# A nanobody against a Bacteroidota ABC transporter ATPase: the interface, change by change

## The target and its site

The target is an ABC transporter ATPase from Bacteroidota, possibly represented here by only one domain. Proteins of this family use ATP hydrolysis to drive transport. The binder is a nanobody, a single antibody domain that reaches its target mainly through three loops, CDR1, CDR2 and CDR3. Every structure and every effect on binding described below is computed, and none has been measured.

Target sequence: MLTPKIAHLPDFDDASRVWVYVSARPLSQAEAETLQEAIDDFTERWTAHNRALKAVGEVFARQFVLLMVDESQAGASGCSIDQSVHFLEAMSHQMGVDLLERMRFGWVEDGRLHMAHRDEFAEYVRSHRIGPSTLVVNTLVQTKRDLRERWLVSFDQSWHQRVV

Starting binder sequence: QVQLQESGGGLVQPGGSLRLSCAASGSIESIEYMGWYRQPPGKQREWVATIDSNGLAIYADSVKGRFAISRDNAKNTVYLQMNDLKPEDTAVYYCNAQDLDKDSWGQGTQVTVSS

Predicted structure:
């Protein structure tokens, strides 16, 4: 998959809110399956003000965690967001992997997803392995529409230019 | 575990068109992406285009606007429509199917663009 499956769910509104998190390392197949099951359980029980959220989550490419809430029924609150962060912190501790990594970036090279820490990514930019037209992963998308349409963007149109 | 069969290659004049097909069989449920690669004479294999199961397509810069990848999920078949062909598009074109761990490759189909 070049984009997360949840970007294409027909029963979630395009304005659905999205949060993207990055694993500090690639997950194994078993780790990804365990995490996906835990995410499914969490999103089934996820609430705001004692109302169930219409929510879904995905472990994508063994590298990313995505959570999505269709706010047409009930919107996520600050407490709801705190619950999701606490869930990811607990899973990070349980699995021995930081799921809240902020400095690991993705790009497409030869039709494949690659990941590197910011310092290594910056070296690839300097050495022209990553060029202006290279597709990079936009982890700052905030809606289902943007997840579908702006998950992969060229480096020269991306926020990555400002942090390398 | 995944078998790929390409077809549709041939000889065409510059400015012409061809449509390549790649039918997938076997353990196809593990496939994350399908795509096309090509190997020009005397050069290394290079990526052409990739499509995911939702129909999102990405292209190498050299073929953007001229080539279109598509898929028919009912037939487990991926197509490469190649328009405005140039002599530099001459290559053996390989179908590829990927999961996160490994690739499967077709045997390739020759495309020759020559006046």

Residues are numbered sequentially along each chain as shown, not by an antibody scheme. The site on the target combines its amino-terminal loop (M1 to P4), the start of the following helix (K5, H8), a loop at D110 and G111, and strand residues R112, L135 and L152, with R62 at the edge. It therefore offers greasy side chains, exposed backbone and positive charge.

In the starting design, CDR1 and CDR2 of the binder cover target M1 and L2, while two CDR3 aspartates, D101 and D103, form salt bridges with target R62 and R112. This design is the first current lead.

## CDR1 and CDR2 over the amino-terminal loop

The first candidate carries Y33L/D52P/I58G/D103Q, spread over all three CDRs. Note re Y33L/D52P/I58G/D103Q: predicted to weaken affinity for the target severely, so the current lead stays. In that lead, Y33 hydrogen-bonds to the backbone of target M1 and packs against M1 and L2; D52 contacts the same two residues and hydrogen-bonds to the backbone of L2; I58 packs on L2 and L135; and D103 pairs with R112. The model finds no reliable placement for the variant, so its new contacts cannot be read. One likely factor is the loss of charge opposite R112, but four changes together cannot be separated.

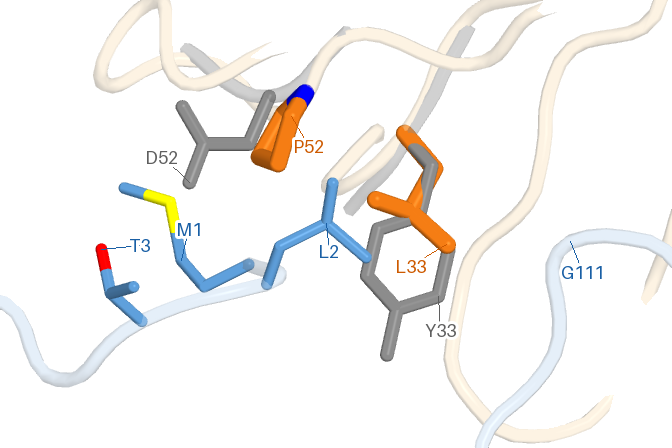
Close-up of Y33L and D52P laid onto the earlier design's pose, with target M1, L2, T3 and G111; the old side chains are gray, the new ones orange and the target's residues blue. Each close-up shows one of several predicted models, with close polar atoms joined by dashes; the text follows the consensus of the predictions, so the two can differ.

The next candidate is E32M/D52T, in CDR1 and CDR2. In this model, E32M/D52T appears to leave the binder far worse at binding the target, and the current lead is kept. E32 hydrogen-bonds to the backbone of target M1 through both its own backbone and its side chain, while D52 serves L2 as before. Again no dependable pose emerges. Both changes remove a negative charge, which may matter, though the pair does not show which loss counts more.

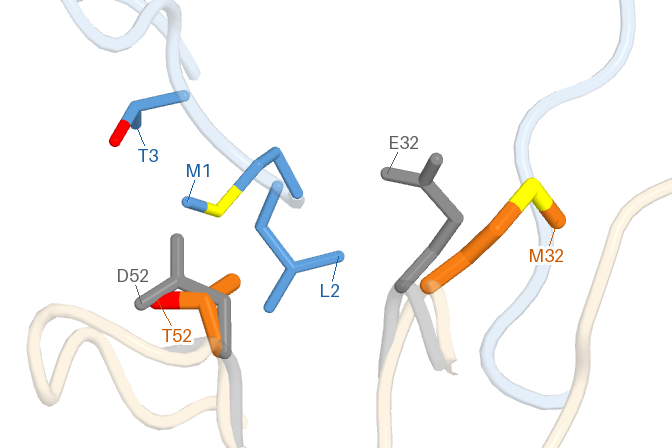
Close-up of E32M and D52T laid onto the earlier design's pose, with target M1, L2 and T3.

A single CDR1 change follows, Y33N. Y33N in the binder is expected to raise affinity for the target by a large margin, and it is carried forward as the current lead. The shorter N33 keeps the hydrogen bond to the backbone of target M1 and still packs on M1, but gives up Y33's contact with L2. In CDR3, Q98 loses its hydrogen bond to R112 and L100 its packing on A61. The contacts listed shrink rather than grow, so they do not explain the gain.

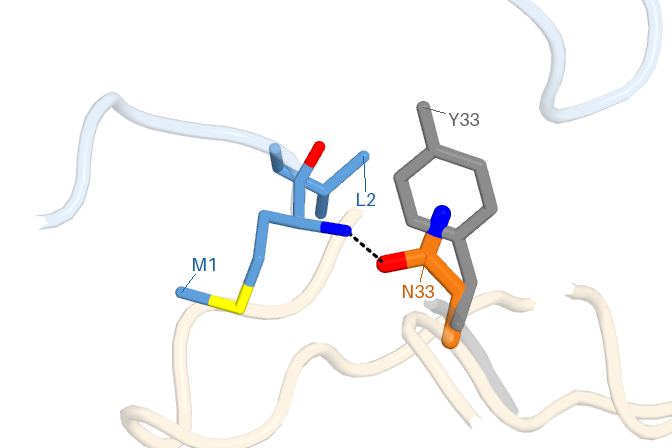
Close-up of Y33N, with target M1 and L2.

On that background, D52G is tried in CDR2. Mutant: D52G; predicted classification: strongly affinity-reducing. The current lead stands. D52 had packed on target M1 and L2 and hydrogen-bonded to the backbone of L2; G52 only grazes L2. Neighboring N54 gains a hydrogen bond to T3, evidently without making up the deficit. Glycine has no side chain to replace the lost contacts, which probably accounts for much of the drop.

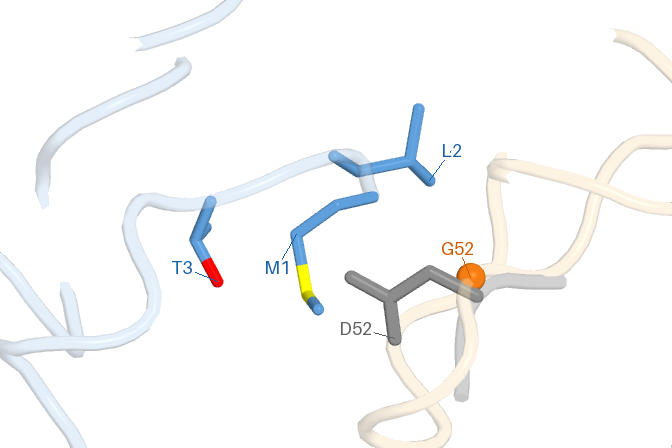
Close-up of D52G, with target M1, L2 and T3.

## Around L2 and the edge of CDR3

The candidate I58V/L100E pairs a CDR2 change with one in CDR3. Due to I58V/L100E, the interaction is predicted to be undermined, plainly though not drastically, and the current lead is retained. V58 packs on target L2 and L135 just as I58 did. L100, however, had packed on R62, and E100 makes only slight contact with Q29. D52 and N54 gain hydrogen bonds to T3, while E32 loses its backbone-to-backbone bond with M1, N33 its packing there and N54 its bond to H8. The lost packing at position 100 is a plausible contributor, but the two changes were not tested apart.

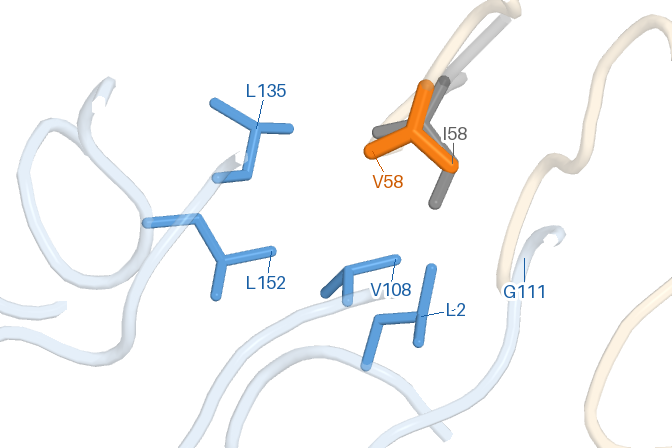
Close-up of I58V, with target L2, V108, G111, L135 and L152.

T50G/S53Y alters two more CDR2 positions. For the T50G/S53Y variant, we'd expect binding to be much weaker than the current lead's, and it is set aside. T50 packs on target L2 and S53 has a marginal contact with M1; neither G50 nor Y53 holds any lasting contact. D52 gains a hydrogen bond to T3, but E32 loses its backbone-to-backbone bond with M1. Glycine's missing side chain may explain the contact lost at position 50, while the share due to Y53 remains unknown.

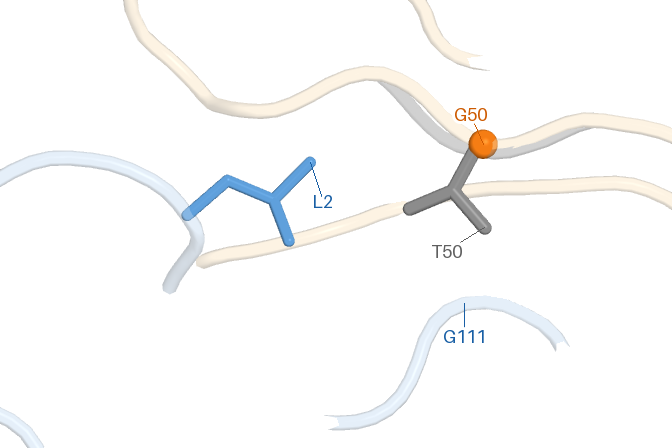
Close-up of T50G, with target L2 and G111.

## CDR3 opposite R112

The candidate E32D/Q98Y joins CDR1 to CDR3. Note re E32D/Q98Y: predicted to improve affinity for the target clearly, and both changes pass into the new current lead. D32 keeps a side-chain hydrogen bond to the backbone of target M1 and packs on M1, though the backbone-to-backbone bond made by E32 is gone. Q98 had little contact with G111 and R112; Y98 packs on R112. N96 also gains a hydrogen bond to R112, and L100 packs on A61 again. An aromatic ring can stack well against arginine, which may help, but the credit cannot be divided between the two changes.

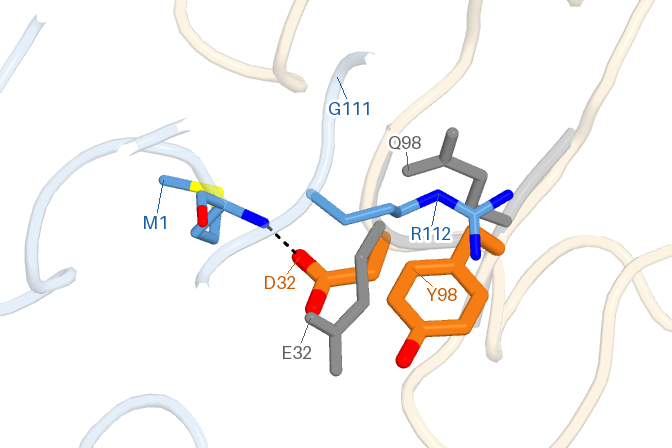
Close-up of E32D and Q98Y, with target M1, G111 and R112.

D103G tests a CDR3 acid by itself. In this model, D103G appears to leave the binder far worse at binding the target, so the current lead is unchanged. D103 forms a salt bridge with target R112, and G103 has no stable contact at all. D32 loses its hydrogen bond to M1 and Y37 one to R112, while Y98 gains one to the backbone of G111. Leaving the positive charge of R112 without this acidic partner is the likely cause.

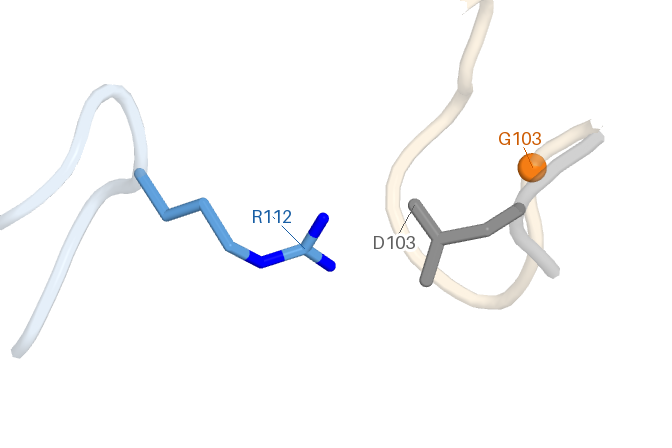
Close-up of D103G, with target R112.

## From L2 across to R112

D52I returns to CDR2. D52I in the binder is expected to lower affinity for the target greatly, and the current lead holds. D52 both packs on target M1 and L2 and hydrogen-bonds to the backbone of L2. With I52 the model gives no trustworthy pose. Isoleucine could suit a greasy neighbor such as L2, but its side chain cannot hydrogen-bond, a probable reason for the failure.

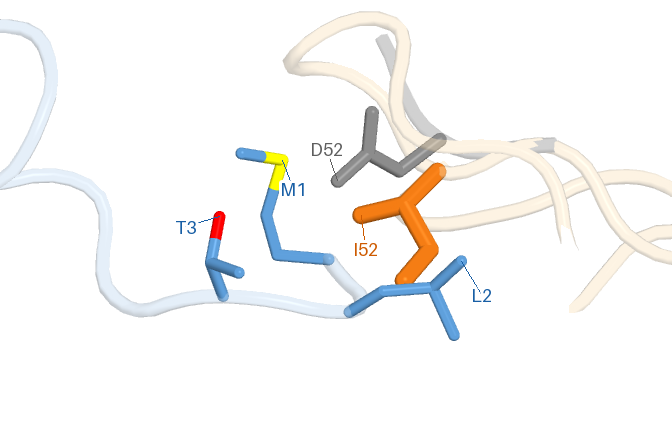
Close-up of D52I laid onto the earlier design's pose, with target M1, L2 and T3.

N33T/A57T/Y98Q/L100E spans CDR1, CDR2 and CDR3. Mutant: N33T/A57T/Y98Q/L100E; predicted classification: strongly affinity-reducing. None of it is kept. T33 still packs on target M1 but lacks N33's hydrogen bond; position 57 is out of contact before and after; Q98 has only a faint contact where Y98 packed on R112. E100 exchanges packing on A61 and R62 for a salt bridge with R62. D52 and N54 gain hydrogen bonds to T3, whereas D32, Y37 and N96 each lose one. The weaker contacts with R112 may contribute, but the four changes remain entangled.

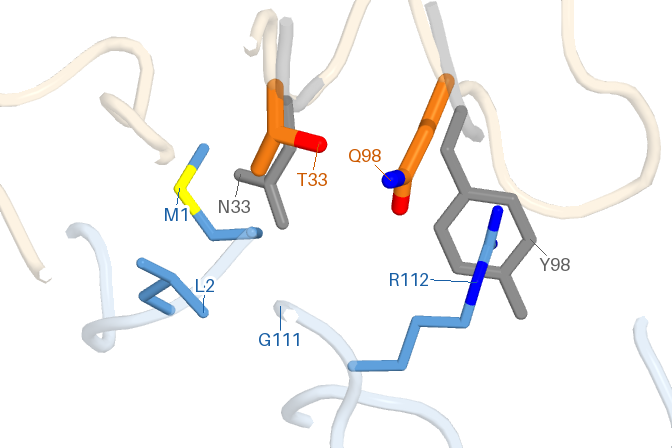
Close-up of N33T and Y98Q, with target M1, L2, G111 and R112.

N96Y is a single CDR3 change. Due to N96Y, the interaction is predicted to be undermined, to a moderate degree, and the current lead remains. N96 hydrogen-bonds to target R112; the larger Y96 merely brushes G111. T50 also loses its packing on L2, although D52 and N54 gain hydrogen bonds to T3. The lost polar contact with R112 is a reasonable explanation.

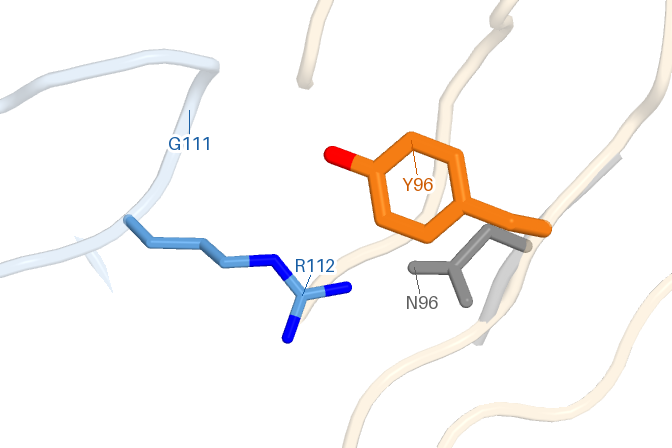
Close-up of N96Y, with target G111 and R112.

N33V revisits CDR1. For the N33V variant, we'd expect binding to be about on par with the current lead's, so N33 is retained. N33's hydrogen bond to the backbone of target M1 disappears, but V33 packs on both M1 and L2. D32 gains a backbone-to-backbone hydrogen bond with M1 while losing its packing there. Greasy contact may simply offset the missing polar one.

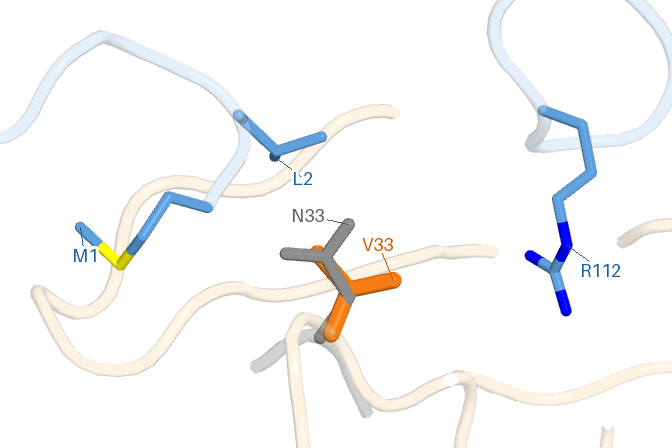
Close-up of N33V, with target M1, L2 and R112.

## The CDR2 face toward L135 and L152

The candidate M34L/L56F/I58V/D103E touches all three CDRs. Note re M34L/L56F/I58V/D103E: predicted to improve affinity for the target clearly, and all four changes enter the current lead. Position 34 makes no steady contact either way. L56 had packed on target L2 alone; F56 reaches L2, T3, L135 and L152. V58 keeps L2 but gives up I58's contacts with V108 and L135, and E103 preserves the salt bridge with R112. N33 now bonds to the backbone of G111. Phenylalanine's larger greasy surface may help, though no variant isolates it.

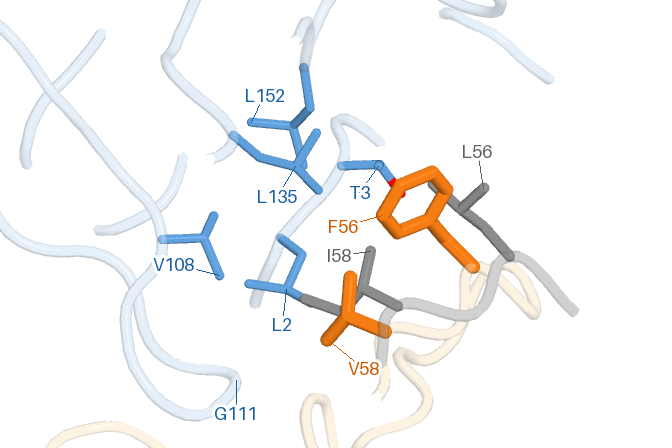
Close-up of L56F and I58V, with target L2, T3, V108, G111, L135 and L152.

N33Q/D52N replaces two polar residues with other polar ones. In this model, N33Q/D52N appears to leave the binder far worse at binding the target, and the current lead is kept. N33 hydrogen-bonds to the backbone of target M1 and G111; D52 packs on L2 and hydrogen-bonds to T3, including its backbone. No credible pose is found for Q33 and N52. D52N removes a charge and Q33 is longer than N33, but which matters more is unresolved.

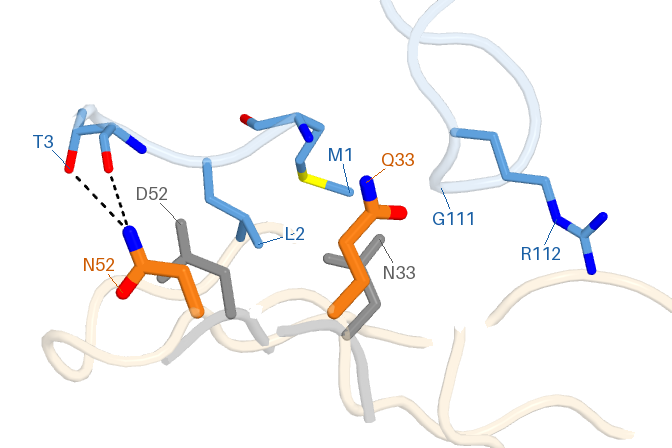
Close-up of N33Q and D52N, with target M1, L2, T3, G111 and R112.

V58D places an acid in CDR2. V58D in the binder is expected to lower affinity for the target greatly, and it is not adopted. V58 packs on target L2, while D58 scarcely meets it, and the whole binder settles in a different pose. A charged side chain facing a greasy leucine is the probable source of the trouble.

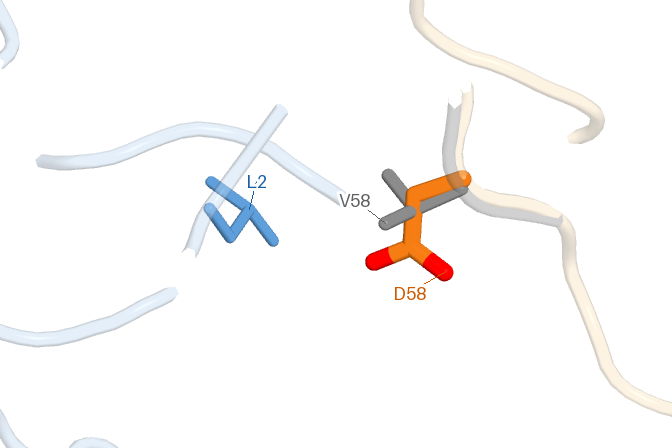
Close-up of V58D, the old binder laid onto the new pose, with target L2.

## The resulting interface

The best design overall is the lead carrying E32D/Y33N/M34L/L56F/I58V/Q98Y/D103E, and its predicted binding is far stronger than the starting design's.

Final binder sequence: QVQLQESGGGLVQPGGSLRLSCAASGSIESIDNLGWYRQPPGKQREWVATIDSNGFAVYADSVKGRFAISRDNAKNTVYLQMNDLKPEDTAVYYCNAYDLDKESWGQGTQVTVSS

In its confidently modelled interface, D32 forms a salt bridge with target K5, S53 hydrogen-bonds to K5, and N54 contacts T3, P4 and H8. F56 and V58 cover the greasy patch, while Y98 and E103 engage R112.

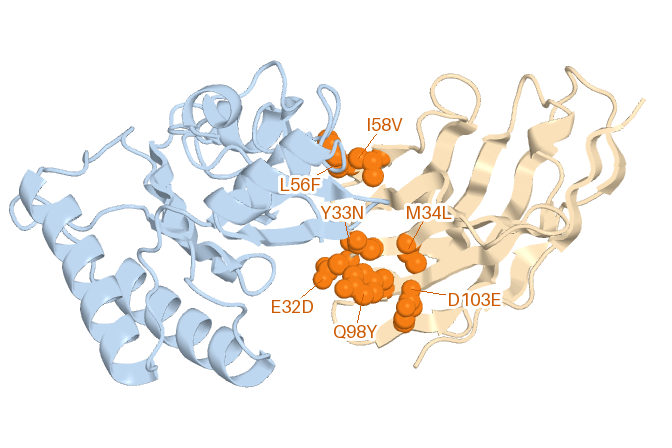
The whole final complex, with the target pale blue, the binder pale orange and the side chains that differ from the start shown as orange spheres.

## What this target wants from a binder

The predictions favor an aspartate at position 52, beside target L2 and T3: glycine and isoleucine each fail there alone, and proline, threonine and asparagine fail in combinations. They also favor an acid at 103 to pair with R112. Glycine there is costly, while glutamate keeps the salt bridge within an improved group.

Position 33 favors a modest side chain. Asparagine is predicted to be far better than tyrosine, and valine matches it, so a hydrogen bond is not essential there. Position 58 should stay greasy, as aspartate fails alone; valine appears in both a better and a worse combination, so its own effect is open. Phenylalanine at 56 and tyrosine at 98 look promising over the leucine patch and R112, but each arrived with other changes. Asparagine at 96 is preferable to tyrosine.

More tentatively, an acid at 32, threonine at 50 and leucine at 100 seem worth keeping, since their replacements were tested only in groups. Above all, the predictions advise against stripping acids that face R112 or the amino-terminal loop, and against placing charge over L2.